# Nanobody substitutions against a bacterial DUF2442 domain-containing protein

A helical phenylalanine, with glutamate and lysine side chains nearby, was the landmark of the site studied on this bacterial DUF2442 domain-containing protein. The binder was a 118-residue nanobody (VHH). All structures and binding effects described here were predictions from computer models, and none was measured.

Target sequence (possibly one domain of the protein): MLHITSAKYLSGYKLWIAFDDGTSGEVDLANELKGSMFEPLKDLAEFQNVSVDPELETIVWPNGADLAPEFLKALQSKQSV

Starting nanobody: QVQLVQSGGGLVQAGGSLRLSCAASVRDLSNYLMGWYRQAPGKQRELVADITEGGSTDYADSGKGRFTISRDNAKNTVYLQMNRLKPEDTAVYYCHALNKSSPSGEAWGQGTQVTVSS

Modelled complex:
């Protein structure tokens, strides 16, 4: 089971994500904030309020939005050079 | 849970084309990473292509340049266009959906046979 161990805001809609498998990297969420739960996060002030939830062991925002570690890994892979 | 119903597939001669379709039983696919996997006899199931709601794609090297994944969110459907098919593309093809949010969950279509004759 994949988990997020840390997350850090970089710039724009980019985050640095560390996984418990020992890997880490950048993800860009600019094109992934669609739908009623994620549209509010297009406001960068709200987007920057990301944290790692210790129970879900993934990233969450105060409005209840979250992203699964498996999705973040897949997105990172697509965006890697 | 998401139910995935596939259509398309069949027998085609090498060099031909097929389009696979996968319809999902949800009102909104935006919460899912959608993809296609395939499994040939005696081999592990492998990714063919996937696509995020935002349009970011990944393609396995074996189909890169020949296969195109797309999604029509209004119809809750994802497609795989396969061109210049080769006998090596013969496999059962599976539609796949990965929930973007926790708890993570995935769903698989029933599978469709693609057979490419030389």

Numbering ran sequentially along each chain, without an antibody scheme. Each mutant was made from and compared with the template, meaning the best design up to that point. All substitutions were in the nanobody.

In the starting model, CDR1 residue L33 rested on that phenylalanine, target F71. CDR2 faced target E32, K34 and K78, while CDR3 ran along the target's D66–A68 loop and the following helix.

## L33M/N99V/S102Y

Predicted affinity was higher for L33M/N99V/S102Y, which became the template. In CDR1, leucine had reached only target F71, whereas the longer methionine also lay against A74 and K78 on the same helix. In CDR3, V99 was peripheral, as the asparagine had been. Y102 gave up the serine's side-chain hydrogen bond to target D66, kept the backbone one, and laid its ring on target L56 and T58.

The added nonpolar contact probably outweighed the lost hydrogen bonds, including those from nanobody G54 and S101, though no single substitution could be credited.

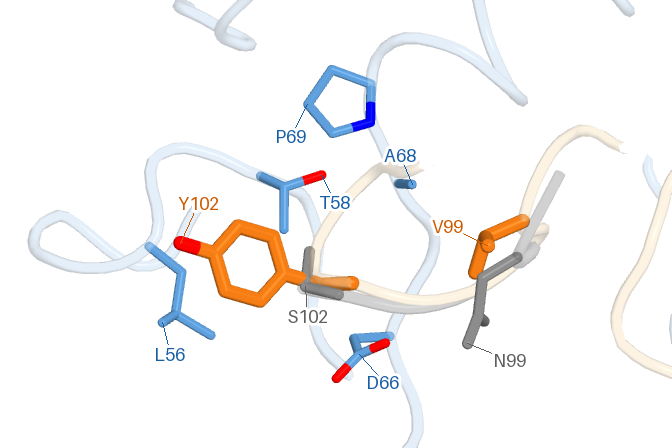
S102Y and N99V near target L56, T58, D66, A68 and P69, with old side chains in gray, new ones in orange and target residues in blue. These views use one predicted model apiece and draw its polar contacts as dashes; some don't hold up in repeat predictions, and the text doesn't count them.

## T57D/L98Y/Y102W

T57D/L98Y/Y102W gave a much lower predicted affinity, and the mutant could not be placed reliably on the target. In the template, CDR2 residue T57 had grazed target K78, while in CDR3, L98 had rested on target E70 and Y102 on target L56 and T58. The larger rings may have crowded the interface, but the added charge could also have contributed.

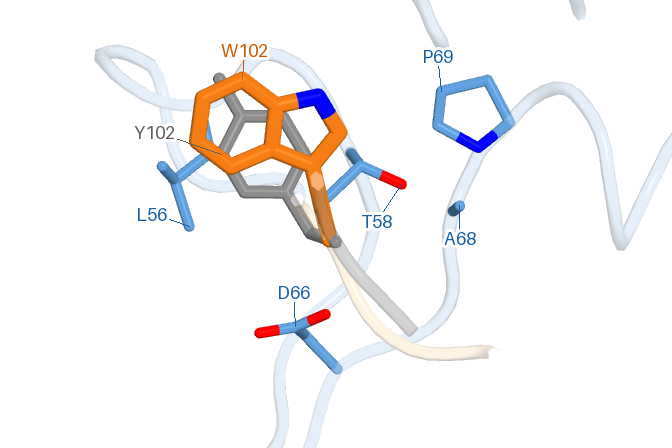
Y102W with target L56, T58, D66, A68 and P69.

## G54E

G54E alone lowered predicted affinity sharply and left no trustworthy binding model. This CDR2 glycine had sat at the edge of target N31, E32 and K34. Glutamate would bring bulk and a negative charge close to target E32 while restricting the backbone, any of which might explain the loss.

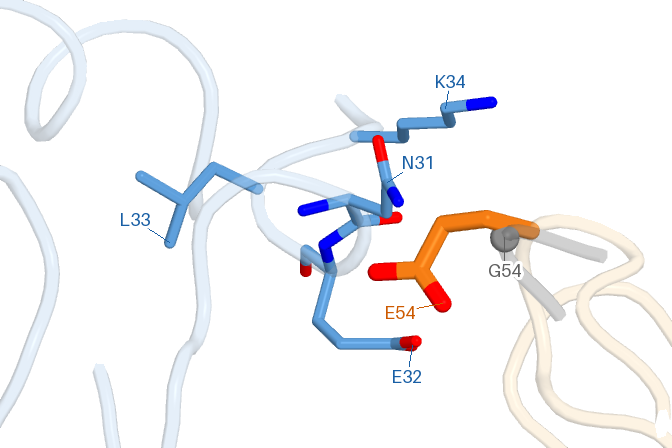
G54E laid onto the template's pose, beside target N31, E32, L33 and K34.

## S56A

With S56A, predicted affinity was essentially unchanged, and the template stayed. The CDR2 serine had only skirted target E32 and K78, and alanine remained marginally near K78. Nanobody G54 regained its backbone hydrogen bond to target E32, while T52 lost its packing there. The hydroxyl apparently contributed little.

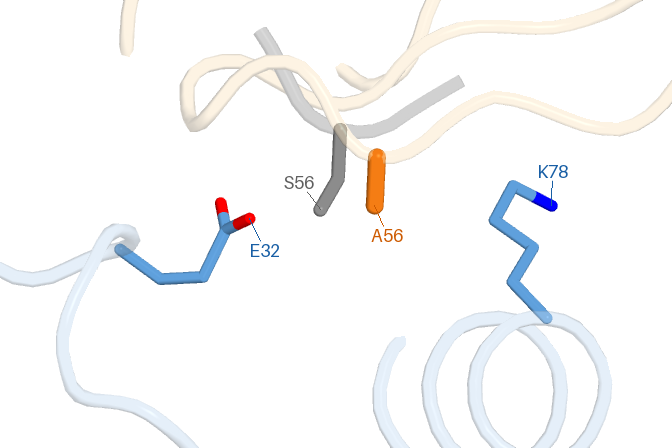
S56A near target E32 and K78.

## T52E/K100H

Predicted affinity fell steeply for T52E/K100H, whose placement was uncertain. CDR2 residue T52 had hydrogen-bonded to target E32 and lain against E32 and K78. CDR3 residue K100 had stretched across target L67 and F71 to reach E32 with a salt bridge and a hydrogen bond to its backbone. Histidine, shorter and mostly neutral, would struggle to copy this, and E52 would confront target E32 with a like charge.

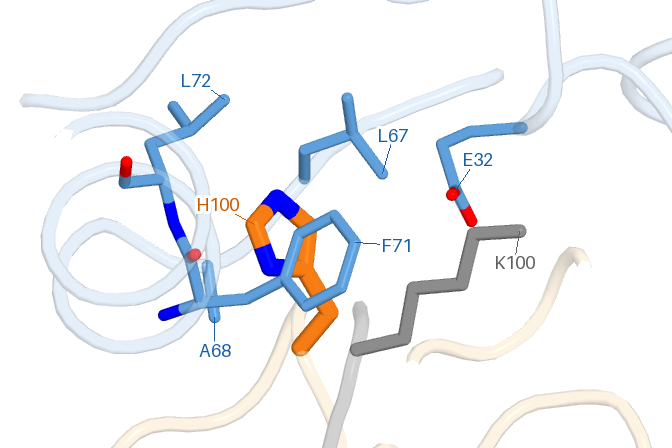
K100H laid onto the template's pose, among target E32, L67, A68, F71 and L72.

## D50Q/K100H

D50Q/K100H was also far lower in predicted affinity, with no dependable model of the complex. Neutral glutamine could not preserve the salt bridge from CDR2 residue D50 to target K78, and histidine again replaced the lysine that reached target E32. Histidine was a shared suspect in this mutant and the previous one, but was never tested alone.

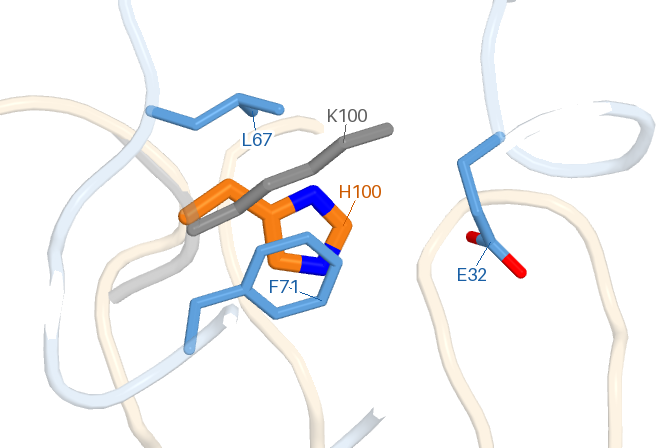
K100H with target E32, L67 and F71.

## T52E

On its own, T52E had a lower predicted affinity than the template. The glutamate formed a salt bridge with target K78, but lost the threonine's hydrogen bond to target E32 and put a negative charge beside it. Nanobody M33 also left target A74 and E53 left target K34, although L98 gained contact with target F71.

The new salt bridge apparently did not repay these losses. The drop was smaller than for T52E/K100H, suggesting that histidine had added harm there.

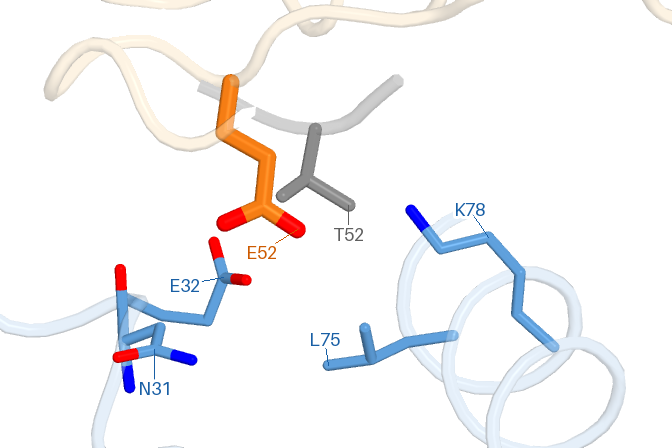
T52E among target N31, E32, L75 and K78.

## T57E/L98Y

A large fall in predicted affinity accompanied T57E/L98Y, and no binding arrangement was convincing. As in T57D/L98Y/Y102W, an acid replaced the threonine near target K78 and a tyrosine replaced the leucine on target E70. Such a pair could therefore be damaging without W102, though its two members remained unseparated.

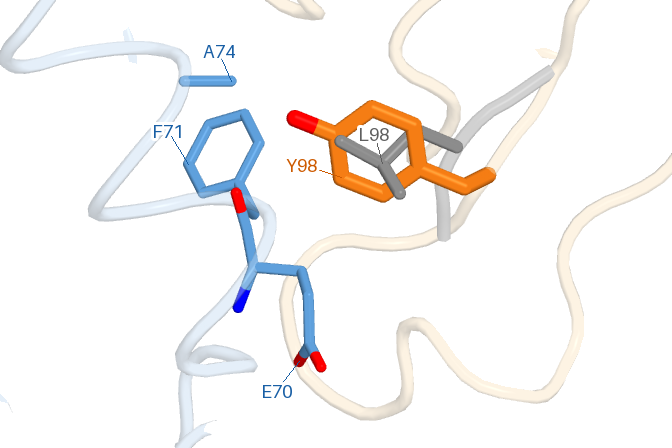
L98Y laid onto the template's pose, next to target E70, F71 and A74.

## E53Q/K100G

E53Q/K100G raised predicted affinity and was carried forward as the template. CDR2 residue E53 had touched target K34 but held its charge close to target E32. Neutral Q53 lay against target E32, K34 and F71 and made a backbone hydrogen bond to E32. Glycine at position 100 surrendered the lysine's interactions and only brushed target D66, L67 and A68.

The nanobody settled differently, bringing its N31 onto target F38 and its T52 onto target F71, while Y102 left target L56 and T58. Relief of charge repulsion was a plausible source of the gain, but the two substitutions were not tested separately.

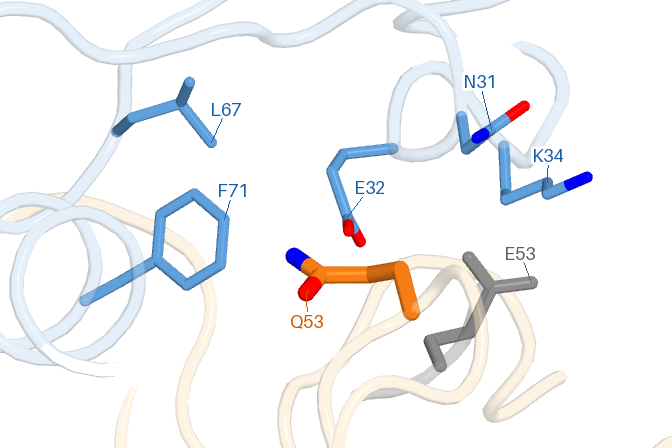
E53Q with target N31, E32, K34, L67 and F71.

## S30H/T57E/V99L

For S30H/T57E/V99L, predicted affinity was much lower. In CDR1, H30 pressed against target K34 and G35, which serine had hardly reached, while E57 in CDR2 found no stable partner. In CDR3, V99 had contacted target F38 and shared a backbone hydrogen bond with target A68, and leucine kept neither interaction.

The nanobody moved, separating its N31 from target F38 and loosening Q53 from target E32 and K34. These losses probably outweighed the histidine's new contact.

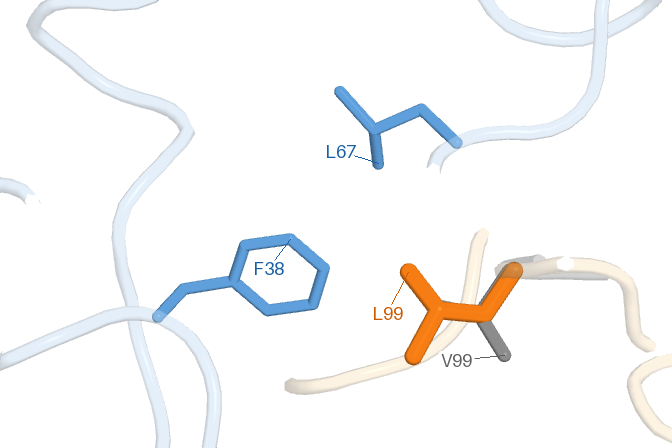
V99L near target F38 and L67.

## S30V/T52V/S56R

S30V/T52V/S56R came out far lower in predicted affinity and yielded no credible complex. Both serines, in CDR1 and CDR2, had been peripheral. Valine at position 52 kept the threonine's shape but lacked a hydroxyl for target E32, while R56 would add a large positive group near target K78. Losing the hydroxyl fitted the T52E result, although the cause here stayed unresolved.

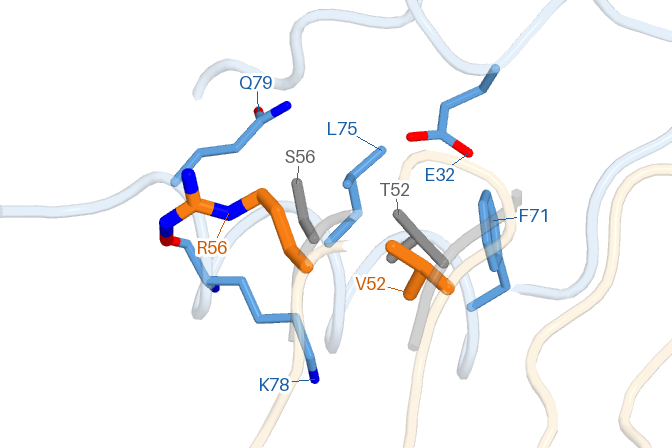
T52V and S56R with target E32, F71, L75, K78 and Q79.

## D50N/D58N/G100R

Predicted affinity dropped heavily with D50N/D58N/G100R, and the models gave no reliable placement. CDR2 residue D50 had formed a salt bridge with target K78, and D58 had lain against the same lysine. The amides removed both negative charges. Arginine also put a broad guanidinium group where glycine had sat beside target D66–A68, so lost attraction and crowding were both possible.

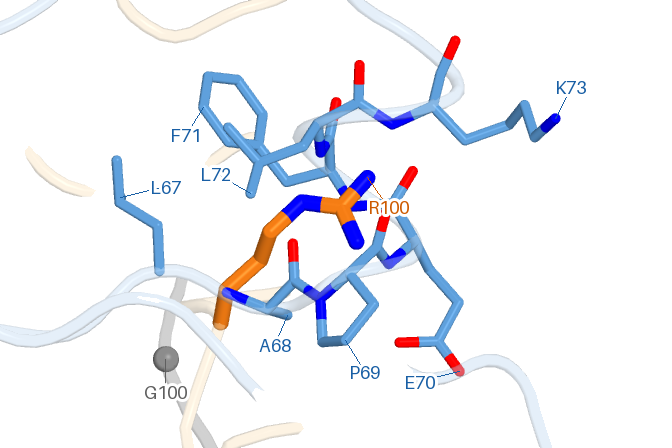
G100R laid onto the template's pose, beside target L67 through K73.

## S101R

The single substitution S101R produced a higher predicted affinity and became the template. This CDR3 serine had hydrogen-bonded to target D66 through both side chain and backbone. Arginine kept the backbone bond, extended over target M1, T58, A68 and P69, hydrogen-bonded to the backbone of target L2, and formed a salt bridge with target E70. Neighboring Y102 regained its backbone bond to target D66.

A long, positive side chain appeared well suited to this acidic stretch.

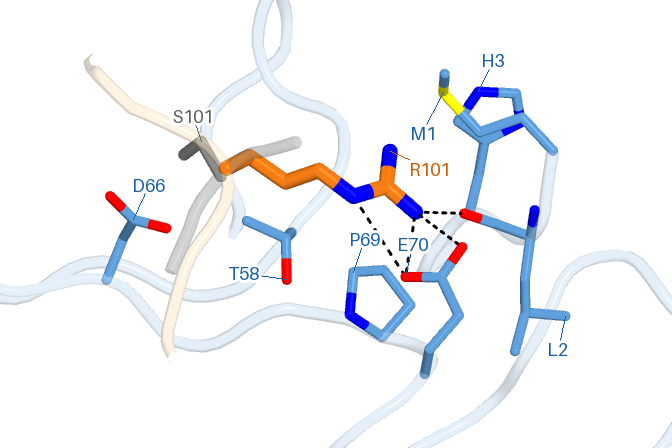
S101R among target M1, L2, H3, T58, D66, P69 and E70.

## Q53Y/Y102S

Q53Y/Y102S lowered predicted affinity. In CDR2, Y53 retained the backbone hydrogen bond to target E32 and the contact with K34, but lost the glutamine's packing against E32 and F71. Nanobody T52 also came away from target F71, while M33 gained target L75. In CDR3, S102 kept the tyrosine's partners, target L56 and D66. The contacts thus pointed toward poorer coverage of target F71, without ruling out a cost from the smaller serine.

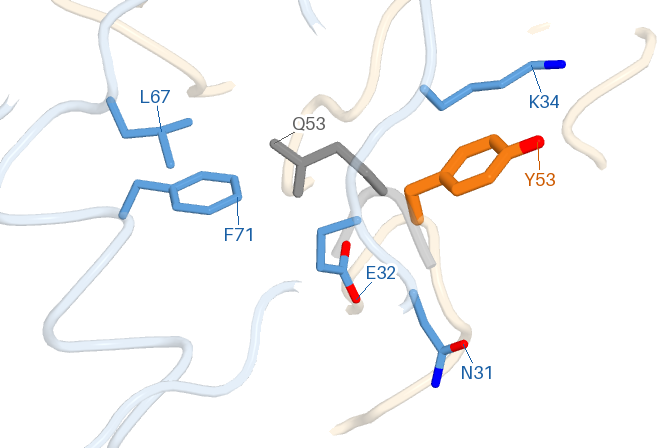
Q53Y with target N31, E32, K34, L67 and F71.

## S56P/D58E/G100K

Predicted affinity rose with S56P/D58E/G100K, making it the template. In CDR2, P56 made no lasting contact where serine had been marginal, and the longer E58 added a salt bridge to the aspartate's packing against target K78. The restored K100 in CDR3 crossed target F38, L67 and F71, reached E32 with a salt bridge and a hydrogen bond to its backbone, and paired backbones with A68.

As the nanobody repositioned, M33 gained target L75 and K78, while nanobody N31 left target F38 and Q53 lost its backbone bond to target E32. The result suggested that the earlier gain had owed more to Q53 than to removing the lysine, though neither was isolated.

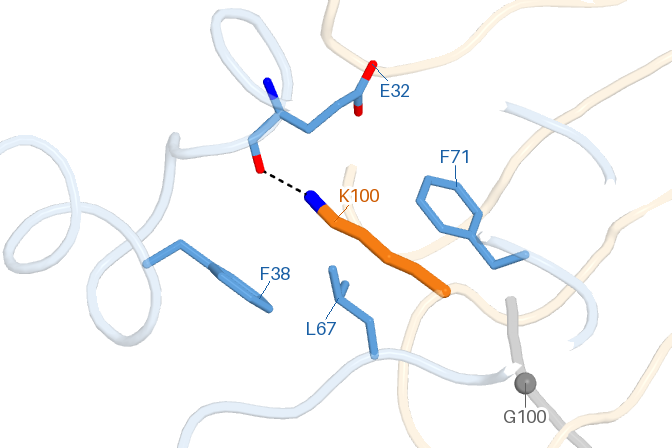
G100K with target E32, F38, L67 and F71, the old binder laid onto the new pose.

## S104M

S104M was lower in predicted affinity and was not kept. The CDR3 serine had both touched and hydrogen-bonded to target E70. Methionine preserved only the touch, and nanobody T52 lost contact with target F71. The target's carboxylate seemed better served by a small hydrogen-bond donor.

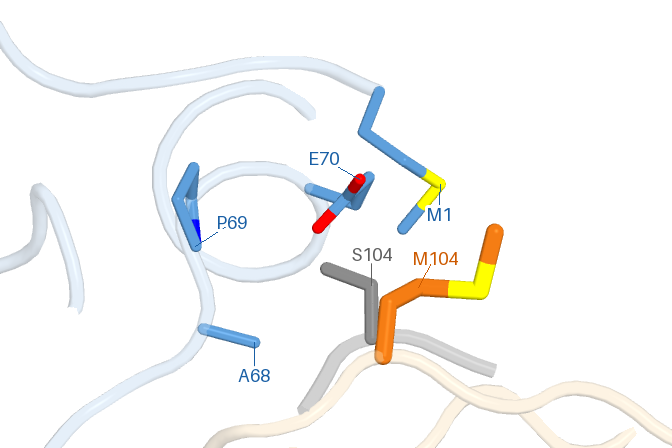
S104M near target M1, A68, P69 and E70.

## The resulting design

The best design was the S56P/D58E/G100K mutant, which differed from the start by L33M/E53Q/S56P/D58E/N99V/S101R/S102Y. Its predicted affinity was far higher than the starting nanobody's, and its interface was modelled with confidence. In this model, R101 lay against target F38, with a salt bridge to D66 and a hydrogen bond to the backbone of G64.

Final nanobody: QVQLVQSGGGLVQAGGSLRLSCAASVRDLSNYMMGWYRQAPGKQRELVADITQGGPTEYADSGKGRFTISRDNAKNTVYLQMNRLKPEDTAVYYCHALVKRYPSGEAWGQGTQVTVSS

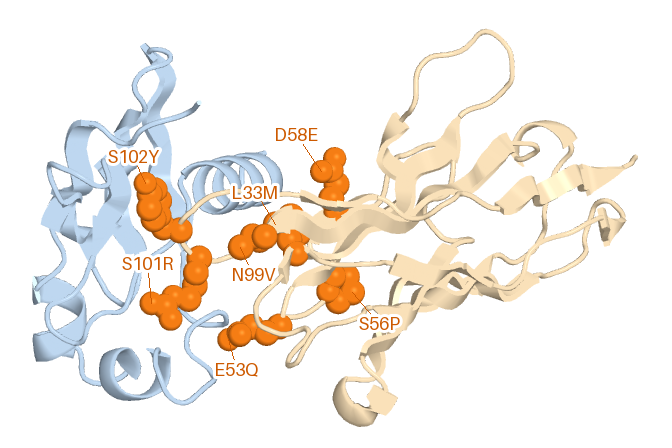
The whole final complex, with the target in pale blue, the nanobody in pale orange and side chains that differ from the start as orange spheres.

## What the predictions favored

The predictions favored covering the target's F71 helix with a flexible nonpolar side chain, M33, and meeting target K78 with acids at nanobody positions 50 and 58. Around target E32, they favored a hydroxyl at position 52, a neutral amide at 53 and glycine at 54. Lysine at 100 linked that glutamate to the hydrophobic patch of target F38, L67 and F71, although glycine was tolerated alongside Q53.

Along the target's acidic D66–E70 stretch, the preferred residues were arginine at 101 and serine at 104, with Y102 resting on target L56 and T58. The support for R101, S104, T52 and G54 came from single substitutions, and the other preferences rested on combinations.

The clearest things to avoid were glutamate at 52 or 54, close to target E32, and methionine at 104. Acids at 57, tyrosine at 98, histidine or arginine at 100, and amides at 50 appeared only in combinations with much lower predicted affinity, so their individual costs remained uncertain.